# Fitting a minibinder to a bacterial carbonic anhydrase

How can one small protein cover exposed hydrophobic side chains, pair with backbone groups and accommodate both positive and negative charges? This site on a bacterial carbonic anhydrase presents all of these, largely on loops. A 94-residue minibinder faces it with two helices.

Target: MPEIIPVNFRSDILPEYRGTSVESLLEYHNLGRAIGTMPAPQMLIGMCMDSRKSLRIPNDFAFVLRTAGANMRDNEFRISYAIAVGGVRTIVLIAHTDCGMARLEQSREKFIEGLMGAAGWDESRAVKHFEESAPKFGMRDEVEFVLREAARLRAIYPRINVVPLLYRVEDDLLYQLKA

Starting binder: SIDFENLTPEEKEEKKEEVLRMLEVYLREYRDYRDQLRNNPGLSIQERIYLIEKMKAVVIRLKEALKALAYLVKGGKKTARKIFAALVKKYILN

Predicted starting complex, target first:
Amino acid sequence: MPEIIPVNFRSDILPEYRGTSVESLLEYHNLGRAIGTMPAPQMLIGMCMDSRKSLRIPNDFAFVLRTAGANMRDNEFRISYAIAVGGVRTIVLIAHTDCGMARLEQSREKFIEGLMGAAGWDESRAVKHFEESAPKFGMRDEVEFVLREAARLRAIYPRINVVPLLYRVEDDLLYQLKA
Amino acid sequence: SIDFENLTPEEKEEKKEEVLRMLEVYLREYRDYRDQLRNNPGLSIQERIYLIEKMKAVVIRLKEALKALAYLVKGGKKTARKIFAALVKKYILN
């Protein structure tokens, strides 16, 4: 079972993150530490598009991809661009609690009816879209998923440091994860 | 969580300063959300819910920080509450 490690003090930051941009993110967001101007983005952040996430980062600190549940499926070109052109060597994946993708089946009817009512889709198209997409984006557990997604990205980009974190919407803090 | 009983006096003082700084940051954040809610009567129901949920999240962080402060100050919970009340007066009530 993965360990969820809070950051309430600077000393809580895991040794492997000390002196890296990951430490800077944790100190800035959790501990309110000011971060100086950076000449270039320090990381790529992949996180859910859910608007409840109030991640604090400076404008120039990171490339940001907003996805479904921090799932990076179909973003390979954008990730490769951040690495190759943007000079990024660290990817941070941020799962969050109460993620809609962890309860996707509970949204089936609303998804189908919403596309019909708001977007003009016929029912068969909306149903097919949900059925084909749900296995790709649904997850059982946010923490298990982000750990698995981090491992997947490490396999694709073996020299890139891929760091999974958890954002709890309940307290708006970042948490460290150890498999 | 931190084992507060095994901290040296120097470590306790350092962590106390961290907690006090975090309390100030959190109180300013709470005030900012409250002010957005108070000063924008045209907000949608969804926008109001968002701000209320953010304020609730700050309260959770404030409670945890206050618990930590109680272990870090000589007067315990009573002294921590007096310090917190002073910070609330400084950041929330003006």

Every structure and binding effect described here is computed, not measured. Each mutant is compared with the baseline, the best design so far. All changes are in the binder.

## Y to A at position 50, K to L at position 54

Problem. Binder Y50 and K54 hydrogen-bond to target S54. K54 also bonds to the target's R52 backbone and forms a salt bridge with D172. Is predicted binding stronger or weaker after both changes?

Solution. Much weaker, and no reliable pose emerges. Losing the polar network is the likely cause, though the two changes cannot be separated here.

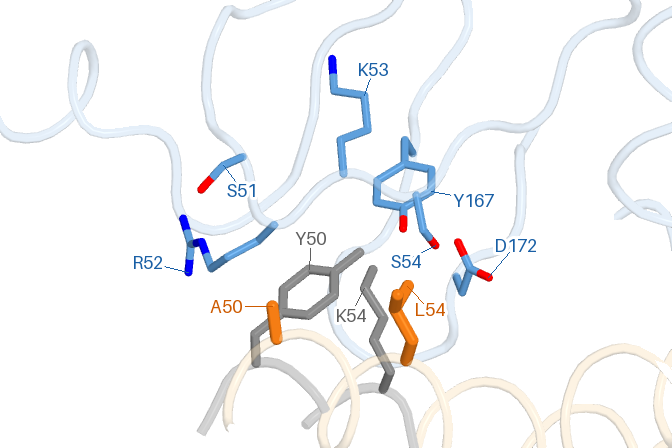
Y to A at position 50 and K to L at position 54, with old side chains gray, new ones orange, and target residues, including R52, S54 and D172, blue. Each close-up shows one of several predicted models, with close polar atoms joined by dashes; a bond that most other predictions lack is treated as absent in the text.

## E to R at position 64

Problem. Binder E64 makes no steady target contact. Is binding lost with arginine?

Solution. No, the prediction is a gain. R64 forms a salt bridge with target D171, while binder F4 and Y26 pick up contacts elsewhere. Replacing an acid beside an acidic loop plausibly relieves repulsion. This mutant becomes the baseline.

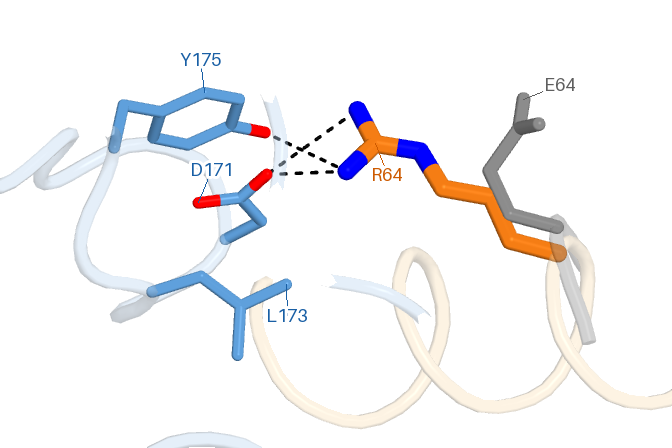
E to R at position 64, with target D171, L173 and Y175.

## A to S at position 57

Problem. Binder A57 rests against target D171 and D172. Any binding benefit from serine?

Solution. No predicted benefit, no harm. S57 hydrogen-bonds to target D172 and the backbone from E170 to D172, perhaps only repaying the cost of displacing water. Alanine stays.

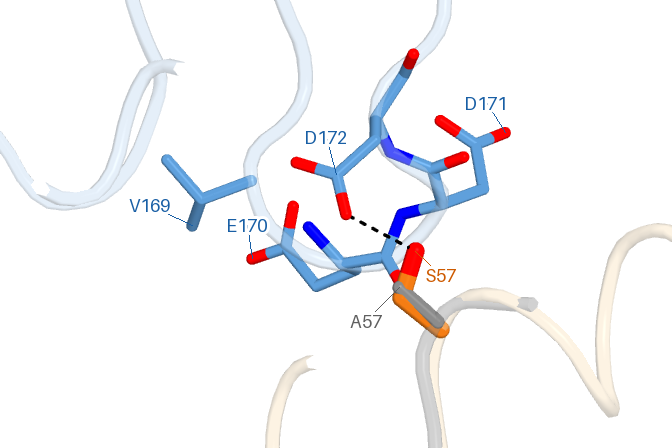
A to S at position 57, with target E170, D171 and D172.

## V to F at position 25, E to D at position 29

Problem. Binder V25 touches target G32. Binder E29 pairs with target R56 but lies near the like-charged D172. True or false: these changes would boost affinity.

Solution. True, predicted affinity goes up. F25 lies across target L31, G32 and R56, while D29 keeps the salt bridge without crowding D172. Fuller packing, less repulsion or both may contribute. Both changes enter the baseline.

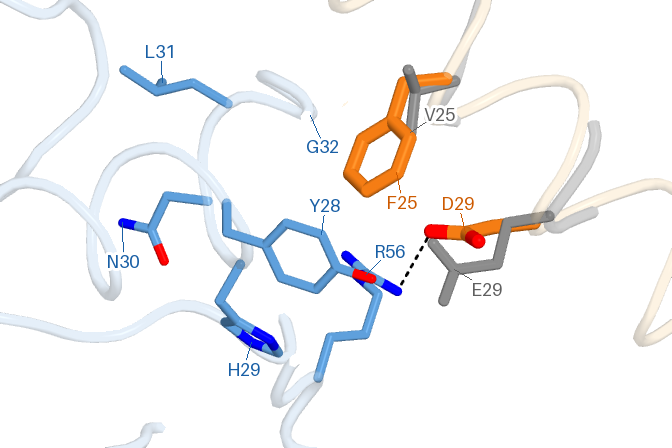
V to F at position 25 and E to D at position 29, with target L31, G32 and R56.

## I to L at position 2

Problem. Binder I2, in the N-terminal loop, leans on target F9. Does leucine make predicted binding stronger or weaker?

Solution. Neither; about equal. L2 has no lasting contact, suggesting that this bit of packing contributes little. Isoleucine stays.

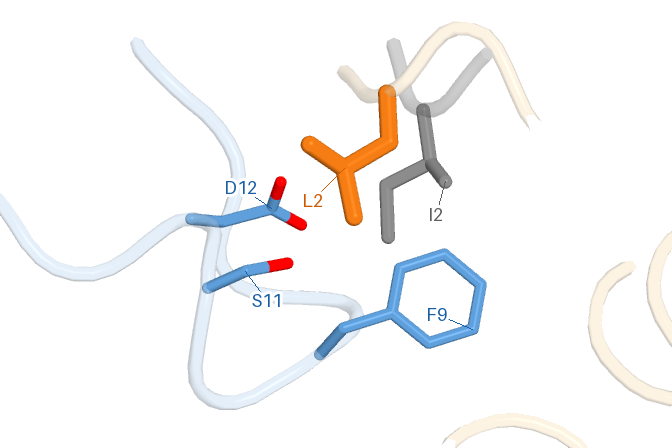
I to L at position 2, with target F9, S11 and D12.

## M to K at position 22

Problem. Binder M22, on the first helix, sits against target N8 and L31. Is binding lost with lysine?

Solution. No, modelled binding improves. K22 still touches L31 and hydrogen-bonds to the N8 backbone. A hydrocarbon stem with a polar tip may suit this mixed surface, though the bond need not be the cause. K22 joins the baseline.

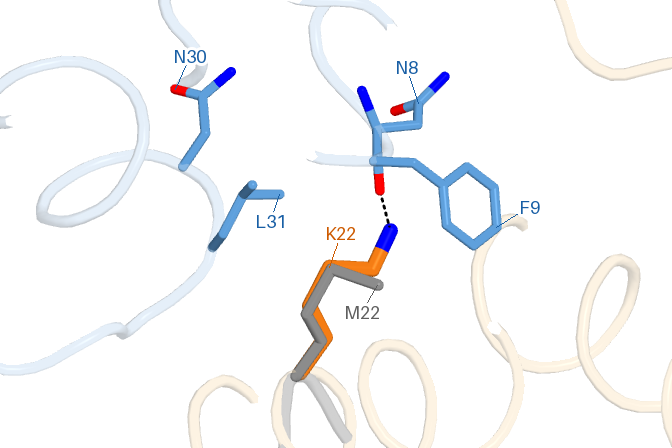
M to K at position 22, with target N8 and L31.

## K to N at position 54

Problem. Binder K54 links target R52, S54 and D172. Any binding benefit from asparagine?

Solution. None. It is a large predicted liability, and the binder cannot be placed with confidence. Asparagine is polar but short and neutral, so lysine's reach, its charge or both probably matter. Lysine stays.

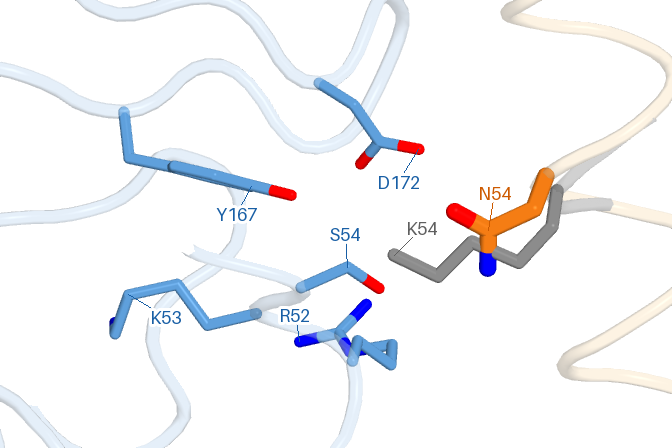
K to N at position 54, overlaid on the baseline pose, with target R52, S54 and D172.

## I to V at position 2, F to A at position 25

Problem. Binder I2 touches target F9, and binder F25 covers target L31, G32 and R56. True or false: these smaller residues would boost affinity.

Solution. False; predicted affinity falls sharply. V2 still meets F9, but A25 only grazes G32, making the missing ring the likelier cause. The baseline stands.

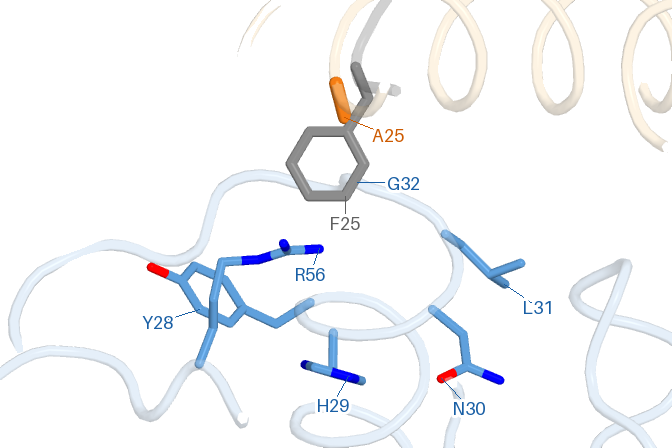
F to A at position 25, with target L31, G32 and R56.

## D to K at position 29

Problem. Binder D29 forms a salt bridge with target R56. Pick the word for the lysine mutant's predicted binding: stronger or weaker?

Solution. Far weaker, with no dependable pose. Reversing the charge presumably turns attraction to R56 into repulsion. Aspartate stays.

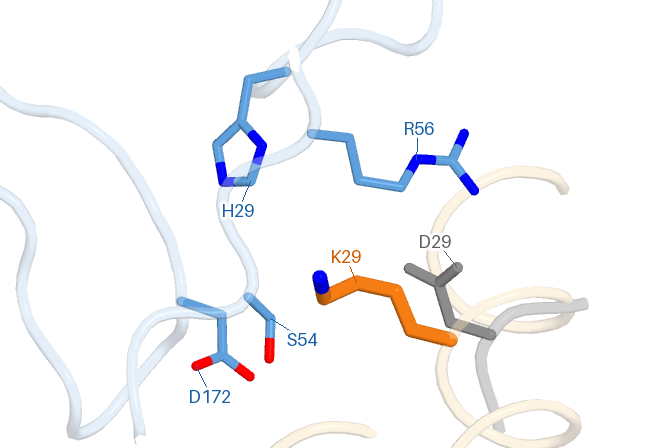
D to K at position 29, with target R56 and D172.

## Y to M at position 26

Problem. Binder Y26 hydrogen-bonds to the backbone of target N30. Is binding lost with methionine?

Solution. Yes, predicted binding declines. M26 finds no steady partner, and the bond from binder Y50 to target S54 also disappears. Tyrosine's hydroxyl probably helps seat the helix, and Y26 is retained.

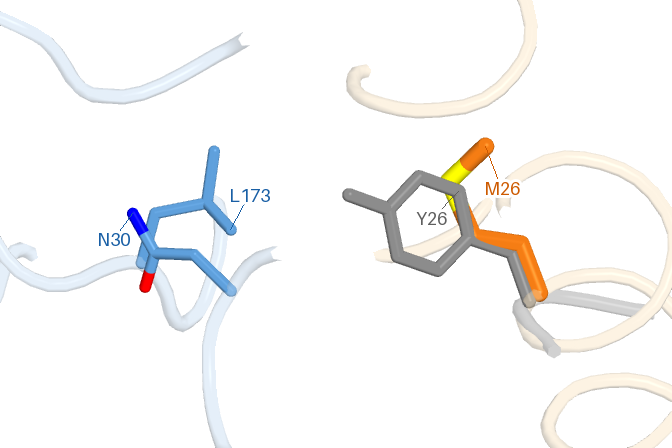
Y to M at position 26, with target N30 and L173.

## S to D at position 1

Problem. Binder S1 has no regular partner on the target. Any binding benefit from aspartate?

Solution. Neither benefit nor harm is predicted. D1 is equally unengaged, probably too distant for its charge to matter. Serine stays.

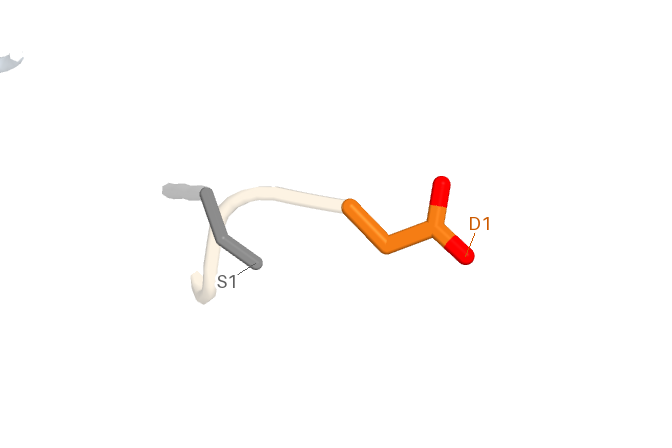
S to D at position 1, with the old binder overlaid on the new pose and no target residue near enough to draw.

## A to L at position 57

Problem. Binder A57 lies against target D171 and D172. True or false: leucine would boost affinity.

Solution. False; computed affinity stays level. L57 touches target E170 instead, apparently trading one contact for another. Alanine remains.

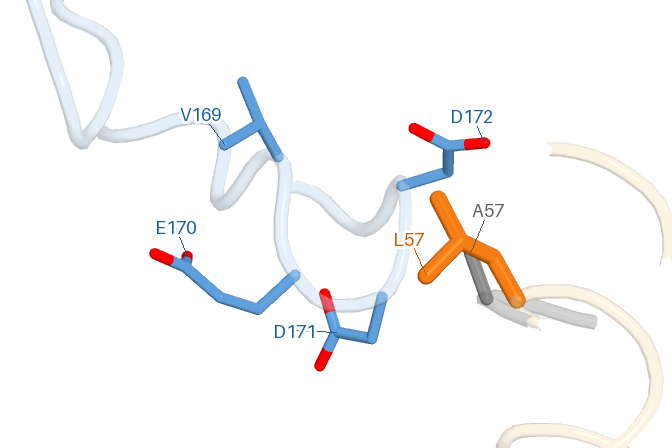
A to L at position 57, with target E170, D171 and D172.

## R to K at position 21, F to A at position 25

Problem. Binder R21 sits near the like-charged target R33, and binder F25 spans target L31, G32 and R56. Is this mutant's predicted binding stronger or weaker?

Solution. Much weaker. K21 makes no steady contact and A25 scarcely reaches G32, although binder K54 gains a bond to target Y167. Both mutants with A25 fare badly, which implicates the lost ring without isolating it. Neither change is kept.

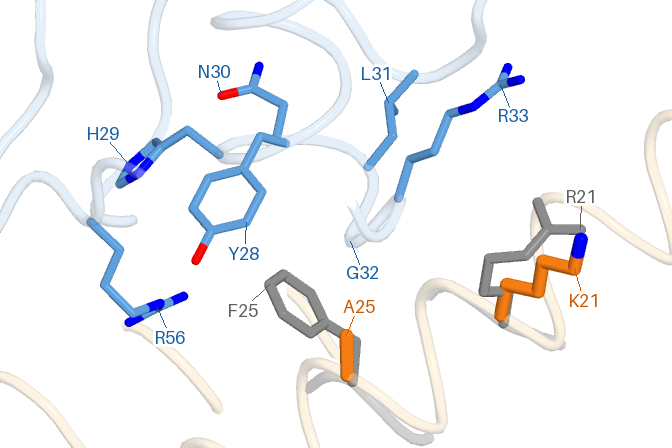
R to K at position 21 and F to A at position 25, with target L31, G32, R33 and R56.

## F to N at position 25, A to H at position 57

Problem. Binder F25 covers target L31, G32 and R56, while binder A57 meets target D171 and D172. Is binding lost with these changes?

Solution. Yes, modelled binding drops steeply. N25 bonds to the G32 backbone and touches R56 but leaves L31, and H57 merely brushes target R52 and S54. The binder shifts, rearranging its contacts around target F9. Lost aromatic packing, a poorly fitting histidine or both could be responsible. The baseline holds.

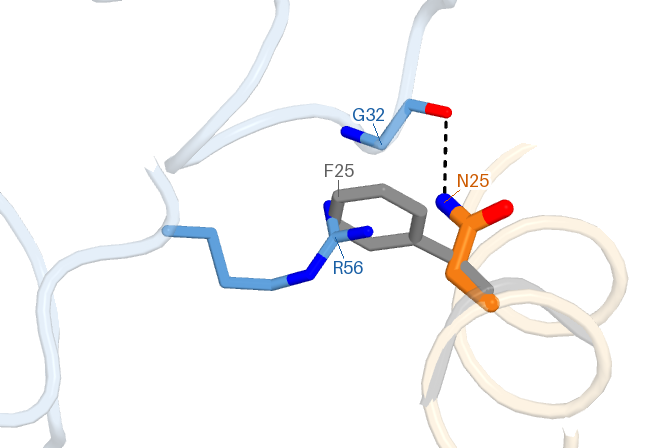
F to N at position 25, with target G32 and R56 and the old binder overlaid on the new pose.

## R to Y at position 64

Problem. Binder R64 forms a salt bridge with target D171. Any binding benefit from tyrosine?

Solution. No benefit, no harm in the prediction. Y64 lies against target D171 and L173. Packing may replace the salt bridge, or the earlier gain may have come mainly from removing glutamate. Arginine stays.

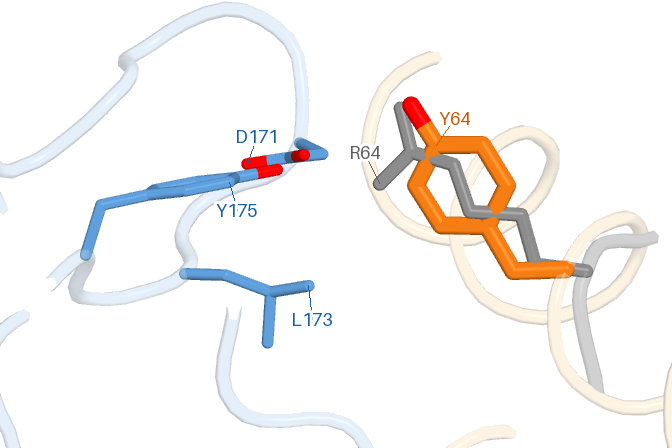
R to Y at position 64, with target D171, L173 and Y175.

## K to Y at position 15

Problem. Binder K15 touches target F9 and hydrogen-bonds to S11. True or false: tyrosine would boost affinity.

Solution. False; expected affinity holds level. Y15 keeps both interactions and adds packing against S11, seemingly doing much the same job. Lysine remains.

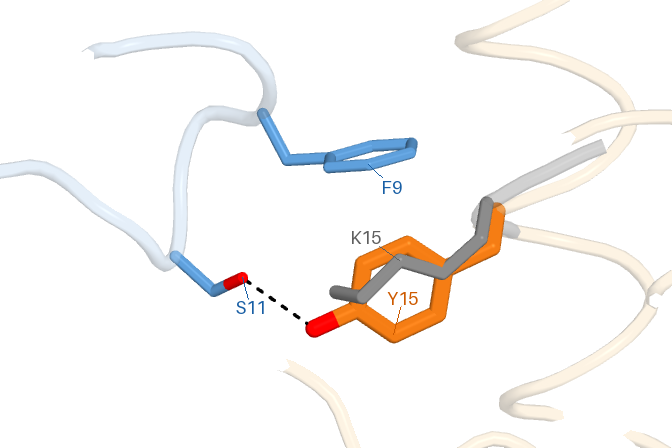
K to Y at position 15, with target F9 and S11.

## K to Y at position 15, K to Q at position 22

Problem. Binder K15 engages target F9 and S11. Binder K22 bonds to the target's N8 backbone and touches L31. Is predicted binding stronger or weaker with both replaced?

Solution. Neither; about equal. Y15 holds its partners, and Q22 keeps the N8 bond but leaves L31, so that packing appears dispensable. The baseline is unchanged.

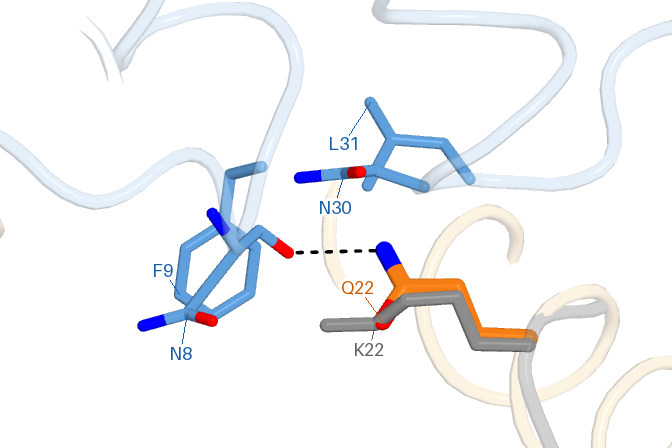
K to Q at position 22, with target N8 and L31.

## S to A at position 1, K to I at position 22

Problem. Binder S1 is unengaged, while binder K22 contacts target N8 and L31. Is binding lost with these changes?

Solution. No, it is predicted to be preserved. A1 skims target D12, I22 touches L31 without the N8 bond, and a few contacts change elsewhere. That bond also seems optional, so the contacts do not explain lysine's advantage over methionine. Neither change is adopted.

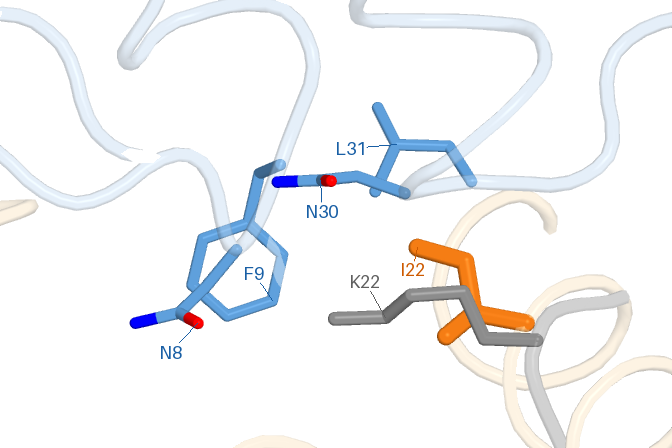
K to I at position 22, with target N8 and L31.

## What this target wants from a binder

The best design carries M to K at position 22, V to F at position 25, E to D at position 29 and E to R at position 64. Its predicted binding is far better than the starting binder's, and its interface is modelled with confidence.

Final binder: SIDFENLTPEEKEEKKEEVLRKLEFYLRDYRDYRDQLRNNPGLSIQERIYLIEKMKAVVIRLKRALKALAYLVKGGKKTARKIFAALVKKYILN

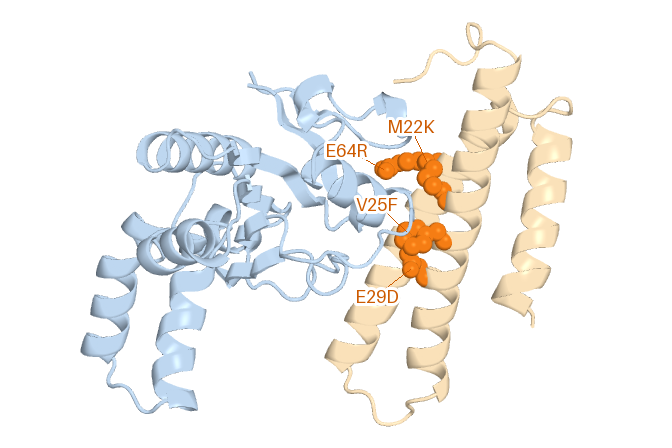
The final complex, with the target pale blue, the binder pale orange and side chains that differ from the start as orange spheres.

On the binder's first helix, the predictions favor an aromatic ring at position 25 over target L31, G32 and R56, an acid at 29 facing target R56, and tyrosine at 26 reaching the target's N30 backbone. Position 22 accepts lysine and, in the combinations tried, glutamine or isoleucine.

On the second helix, they favor lysine at 54 to link target R52, S54 and D172, and arginine or tyrosine at 64 beside target D171. Binder R61 also engages that acidic loop, and binder F4, E18, V19 and L72 surround target F9, but their importance is untested. Positions 1, 2 and 15 tolerate substitution without gain, as does 57 with serine or leucine.

The predictions argue against a small side chain at 25, methionine at 22 or 26, a positive charge at 29, a shorter neutral residue at 54 and an acid at 64.